Designing a minibinder against a Vagococcus thioesterase-like protein

The target is the fluoroacetyl-CoA-specific thioesterase-like domain-containing protein from Vagococcus, or possibly one domain of it.

Target sequence: MTELIKHYHVTEEQSAKAVGSGSLLVLATPSAIAMVENTCMLISEELTKESETSVGTAINFNHLKASLIGAEIKVVAQLVEENGRKLEFTFEVFDQDKLIANGSHTRFIVEIEKFLSHIE

Starting binder: SLEEVAARALARLLNLHRRLSPGESVTVRQVFRVDGRNFDLVVTIDADDTVEDVERKFRREMARAAAAN

The two are predicted to dock like this:
Amino acid sequence: MTELIKHYHVTEEQSAKAVGSGSLLVLATPSAIAMVENTCMLISEELTKESETSVGTAINFNHLKASLIGAEIKVVAQLVEENGRKLEFTFEVFDQDKLIANGSHTRFIVEIEKFLSHIE
Amino acid sequence: SLEEVAARALARLLNLHRRLSPGESVTVRQVFRVDGRNFDLVVTIDADDTVEDVERKFRREMARAAAAN
């Protein structure tokens, strides 16, 4: 079992206003999702070769509470299943002691060159 | 073997350390079972740590976990 805890600071560029997902100067949902994906991707790097990476294919993200610019965000992510190249994660996100988001995330390990060639 | 499992666990910490941006830290929990013994390692890695700092933190945590068995 692998669990990773990583901290992030909310910048103005990560606000709903700045990214265009809303009008308020609060942490945008897509920015919080990016923090979760970064944490999960770091866990996945333990399982990838130099020619491989993991790519996100799904996320279920429940954004429960807003956070201000300058807040310290704590992401707690856990790899809960590895099935071949498929990786399943659960996560909780905190602002201080307050749970602000939770959910699940799916990533796949891919060969970098092969993956990119199929886009074209 | 314990030696092989420990080497992989340390390599994980070193890989994460290389990926940290200035001012970042991560806390890694690794749970494994070797030779009927359970190890629950919790190590905090800072971007400002040297490789030697990471290795020292790992060895200290391994010693603590081994003594608990």

Every structure and binding outcome described here is computed rather than measured.

What happens with Q30K, on the binder's first strand, where Gln30 only grazes the target's Met1? The variant is predicted to bind far more tightly and becomes the working design. Lys30 hydrogen-bonds to target Thr2 and forms a salt bridge with target Glu46, which loses its bridge to binder Arg12. A long, positive side chain probably suits this spot because it can reach both partners.

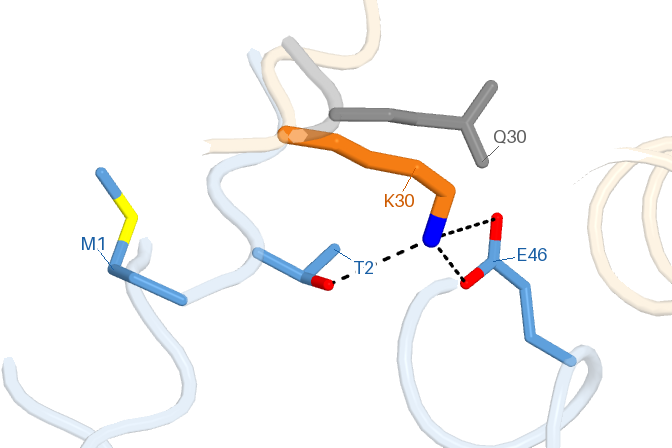
Q30K beside target Met1, Thr2 and Glu46, with the old side chain gray, the new one orange and target residues blue. Throughout, dashed lines are the polar contacts of just the one model drawn; the text goes by what most predictions agree on, which may be fewer bonds.

How do E24Q, T27I and R29T fare together? The binder's loop residue Glu24 forms a salt bridge with target Lys6, while Thr27 and Arg29 on its strand pair backbone to backbone with target Ile5 and Glu3. The combination is expected to hurt badly, and no reliable binding arrangement emerges. Removing two charges near oppositely charged target residues may contribute.

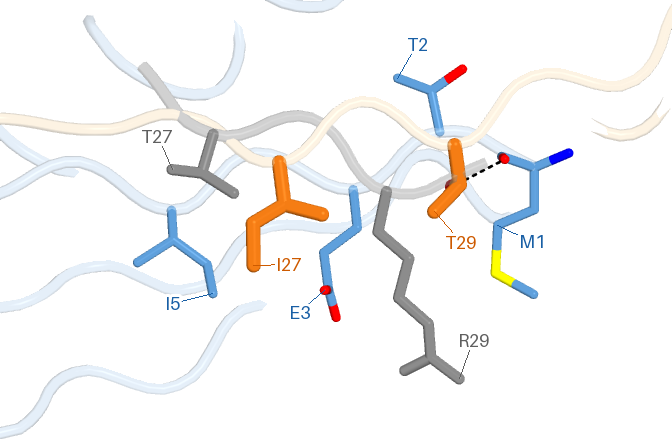
R29T and T27I with target Met1, Thr2, Glu3 and Ile5.

What about E24I, V28L, R29E and V31I? Besides changing Glu24 and Arg29 again, this replaces Val28, lightly touching target Leu4 and nearby residues, and Val31, paired with target Met1. The set is predicted to be strongly deleterious, and the binder cannot be placed with confidence. Possibly Glu29 repels target Glu3, while Ile24 offers target Lys6 no charge.

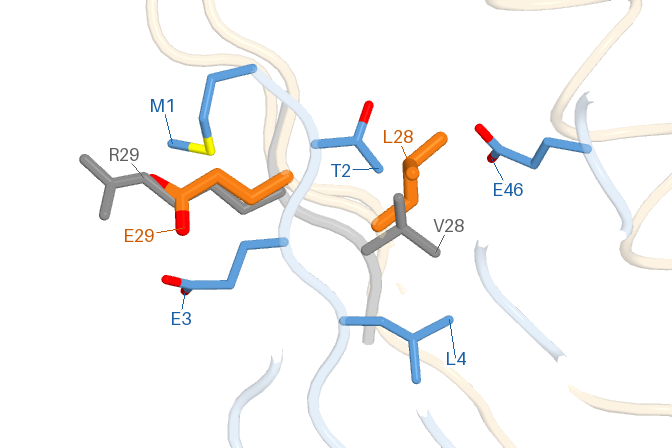
R29E and V28L, laid onto the earlier pose, with target Met1, Thr2, Glu3, Leu4 and Glu46.

Does V31L alone matter, given that Val31 rests against target Met1 and bonds to its backbone? The substitution is predicted to be neutral and is not kept. Leu31 makes the same contacts, probably because backbone pairing works with either hydrophobic side chain.

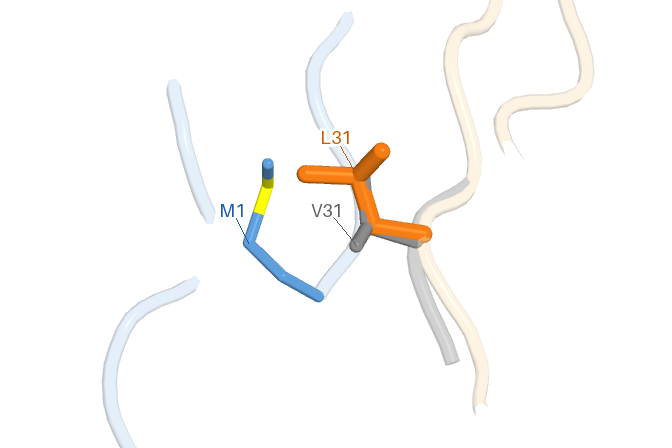
V31L beside target Met1.

What follows from L13N, E24W and V28E? Leu13, on the binder's first helix, and Val28 both brush target Glu46, while Glu24 pairs with target Lys6. The variant is predicted to bind far more weakly. The binder shifts, Asn13 has no steady partner, and Trp24 lies against target His7, His9 and Glu72. Glu28 meets target Thr2 and Leu4 but sits near Glu46, so repulsion plausibly compounds the lost salt bridge.

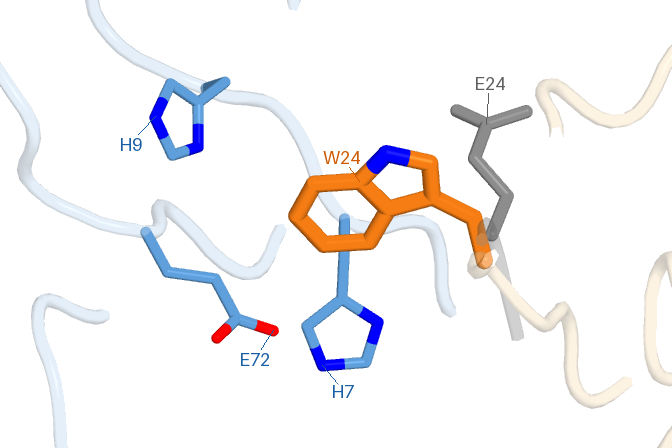
E24W with target His7, His9 and Glu72, the old binder laid onto the new pose.

What does R19Q do to the first helix, where Arg19 hydrogen-bonds to the backbone of target Glu45, Thr48 and Lys49 and to the Thr48 side chain? It is predicted to destabilize the complex and is set aside. Gln19 only skims target Leu42 and Glu45, so in this setting the shorter side chain seems unable to replace arginine's hydrogen bonds.

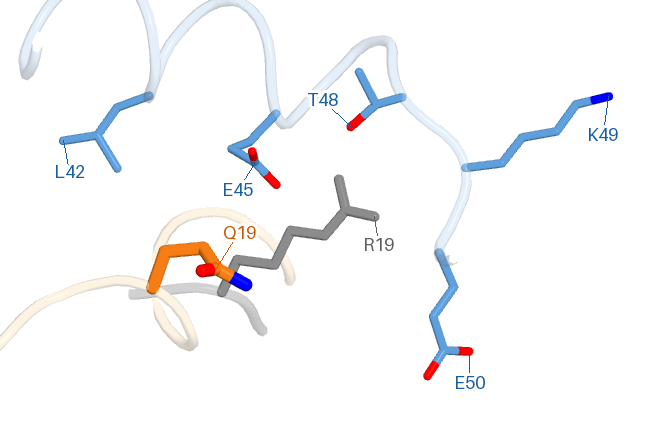
R19Q with target Leu42, Glu45, Thr48, Lys49 and Glu50.

How does the binder respond to R12L, L16A, L20Y and K30V? Its helix residues Arg12 and Leu16 together cover target Leu42, Glu46 and Leu47, its loop residue Leu20 grazes Leu42, and Lys30 links target Thr2 and Glu46. These substitutions are expected to hurt greatly, leaving no dependable model of the complex. Losing lysine's charge along with much of the helix's contact surface is a likely cause.

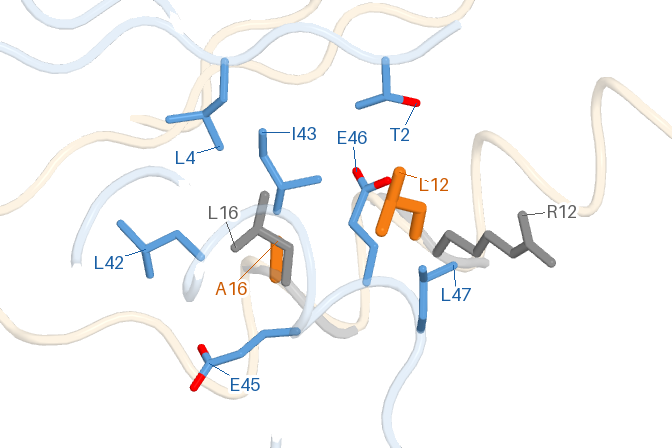
R12L and L16A, laid onto the earlier pose, with target Thr2, Leu4, Leu42, Ile43, Glu45, Glu46 and Leu47.

What if R12H accompanies R19Q and V31L? Arg12 leans on target Glu46 and Leu47, Arg19 bonds around target Thr48, and Val31 pairs with target Met1. The trio is predicted to be beneficial and enters the working design. His12 hydrogen-bonds to the backbone of target Leu42 and contacts Ile43 and Glu46. Gln19 now touches target Leu42 and bonds to Glu45, while Leu31 keeps valine's contacts. Since R19Q alone is predicted to be deleterious, its value apparently depends on its neighbors, perhaps because histidine seats the helix differently.

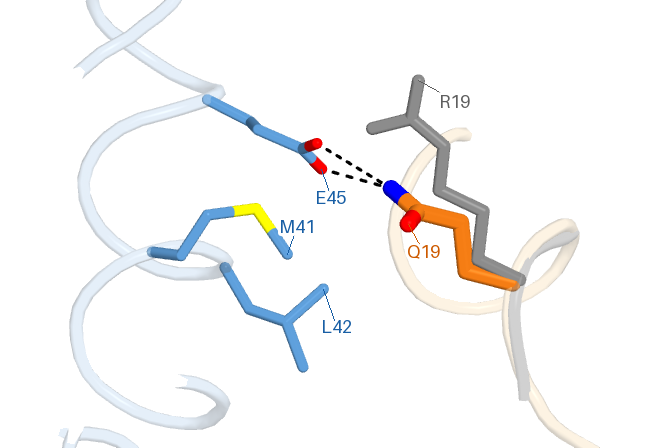
R19Q with target Met41, Leu42 and Glu45, the old binder laid onto the new pose.

Where do L16I, V28L, V51P and R59E lead? Leu16 touches target Leu4 and Leu42, Val28 touches Leu4, and Val51 and Arg59, on the binder's second helix, have no lasting target contact. The variant is predicted to bind more tightly, and all four substitutions are carried forward. Ile16 and Leu28 keep the same partners, while Pro51 and Glu59 gain none. A snugger fit around target Leu4 is possible, but the contacts do not explain the gain.

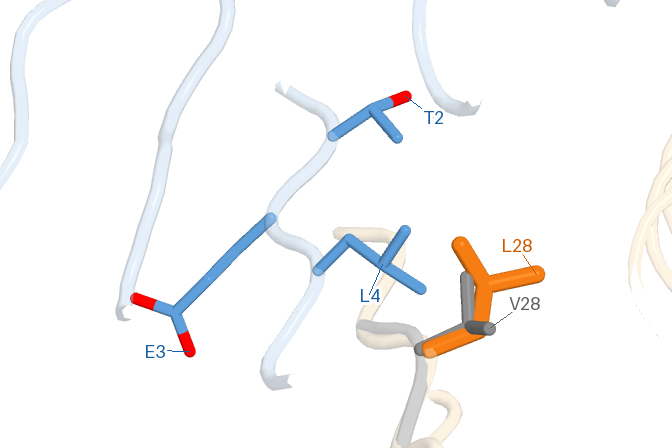
V28L with target Thr2, Glu3 and Leu4.

What comes of N15Q, Q19N and K30Q? Asn15 and Gln19 on the first helix hydrogen-bond to target Glu45, and Lys30 holds target Thr2 and Glu46. The set is predicted to destabilize the complex severely. Gln15 touches Glu45 without a hydrogen bond, Asn19 retains one, and Gln30 rests on Thr2 and hydrogen-bonds to Glu46. Given the effect of Q30K alone, the missing salt bridge is probably part of the cause.

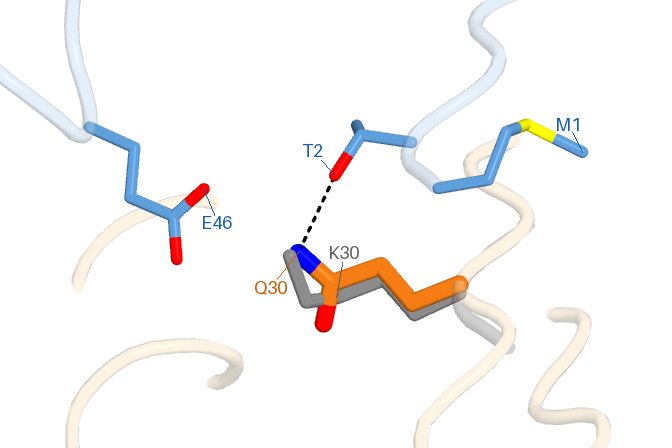
K30Q with target Met1, Thr2 and Glu46.

How does S25E play out on the strand, where Ser25 lightly touches target Ile5, Lys6 and His7? It is expected to make little difference, so serine stays. Glu25 gains a backbone hydrogen bond with target His7, but extending the strand pairing here apparently adds little.

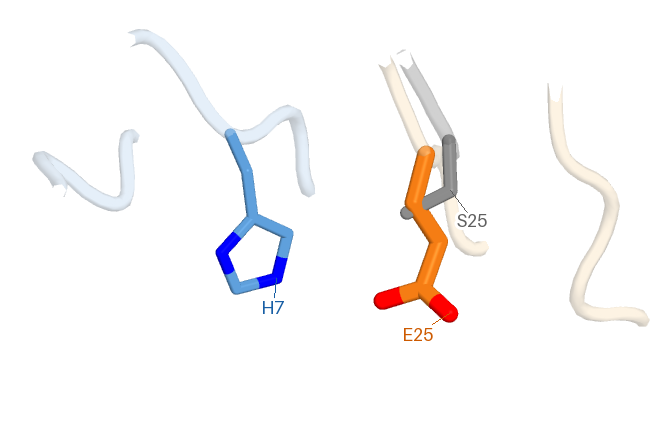
S25E beside target His7.

What is the effect of Q19R, E24L and L28N? Gln19 contacts target Leu42 and Glu45, Glu24 pairs with target Lys6, and Leu28 sits against target Leu4. Binding is predicted to be much weaker. Arg19 forms a salt bridge with Glu45, Leu24 moves to target His7 and His9, and Asn28 bonds to the backbone of target Glu3 while still touching Leu4. These gains may not repay the lost Lys6 bridge and a polar group beside Leu4.

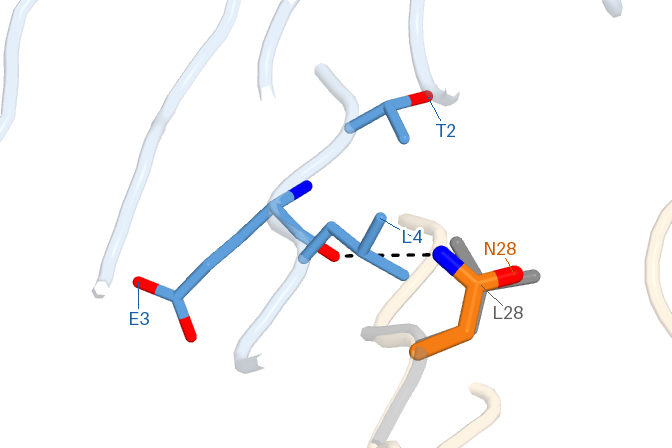
L28N with target Thr2, Glu3 and Leu4.

And H12F, Q19R and L28F? His12 bonds to the backbone of target Leu42, Gln19 bonds to target Glu45, and Leu28 covers target Leu4. Together they are predicted to be highly deleterious. Phe12 spreads over target Leu42, Ile43, Glu45 and Glu46, Arg19 pairs with Glu45, and Phe28 reaches target Thr2 and Leu4. Phenylalanine cannot supply histidine's hydrogen bond, and the rings may be too bulky.

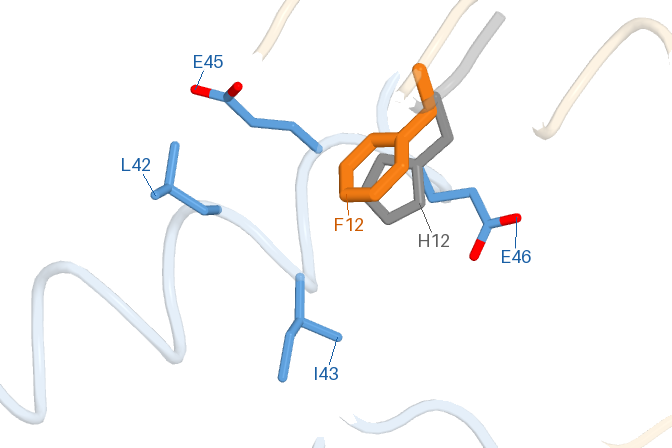
H12F with target Leu42, Ile43, Glu45 and Glu46.

What if R8F and L28Y go with Q19R instead? Arg8, on the first helix, has a salt bridge to target Glu46, while Gln19 and Leu28 meet target Glu45 and Leu4 as before. The variant is predicted to bind far more weakly. Phe8 scarcely reaches Glu46, Arg19 pairs with Glu45, and Tyr28 contacts target Thr2 and Leu4. The lost bridge, crowding at position 28 or a poor fit for arginine here could each contribute.

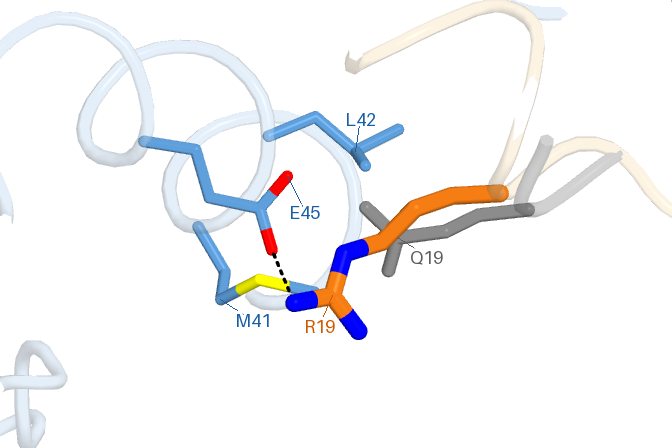
Q19R with target Met41, Leu42 and Glu45.

Does A66V matter, on the second helix, where Ala66 has no steady target contact? It is predicted to be neutral, and the working design is unchanged. Val66 likewise stays clear of the target, which probably explains the result.

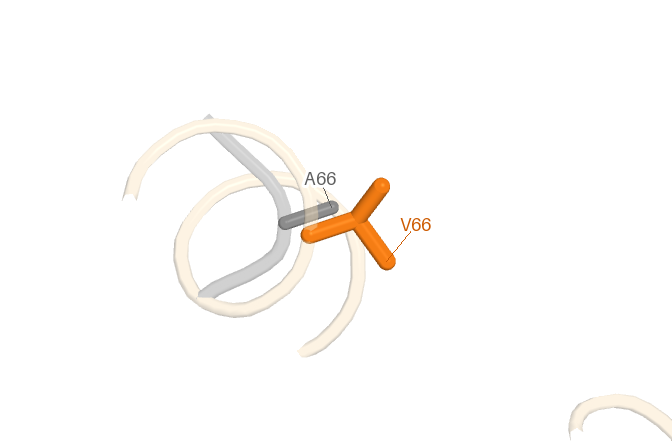
A66V, with no target residue close enough to be drawn.

What does I16H bring, where Ile16 nestles against target Leu4 and Leu42? It is expected to hurt considerably. His16 keeps both contacts and adds a hydrogen bond to target Glu46, but binder His12 loses its hold on target Leu42 and Ile43, and binder Gln19 leaves Leu42. A polar ring in this hydrophobic spot seems to unsettle its neighbors.

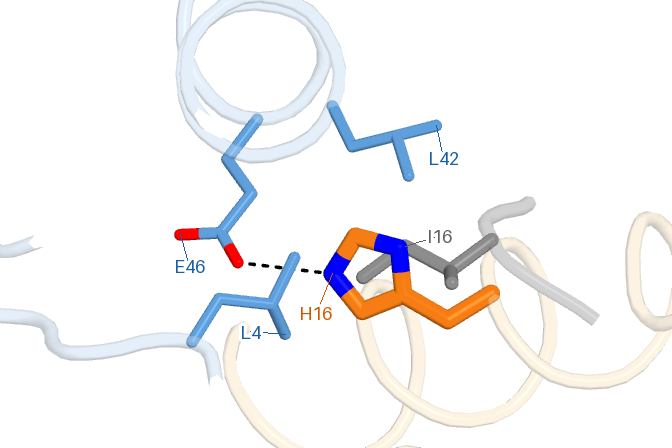
I16H with target Leu4, Leu42 and Glu46.

The best design overall carries R12H, L16I, R19Q, V28L, Q30K, V31L, V51P and R59E. It is predicted to bind far more tightly than the starting binder, with a confidently modelled interface.

Final binder: SLEEVAARALAHLLNIHRQLSPGESVTLRKLFRVDGRNFDLVVTIDADDTPEDVERKFEREMARAAAAN

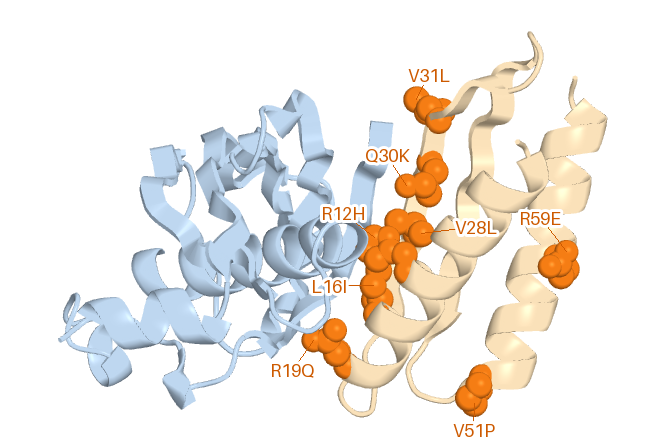
The final complex, with the target pale blue, the binder pale orange and side chains that differ from the start as orange spheres.

The predictions favor a binder that pairs its strand backbone at positions 27, 29 and 31 with target Ile5, Glu3 and Met1, and lays a helix along target Leu42 to Glu46. The clearest single gain is binder Lys30, reaching target Thr2 and Glu46. Aliphatic side chains at binder positions 16, 26 and 28 cover the hydrophobic patch of target Leu4 and Leu42, and position 31 accepts valine or leucine. Around this patch, binder Arg8 and Glu24 complement the charges of target Glu46 and Lys6, binder His12 bonds to the target backbone, and binder Asn15 and Gln19 bond to target Glu45, though support for these comes from combined substitutions.

The predictions disfavor histidine at binder position 16 and, less certainly, polar or aromatic residues at 28 and loss of charge at 8, 24 or 30. They also suggest judging a new hydrogen bond by which neighboring contacts survive it.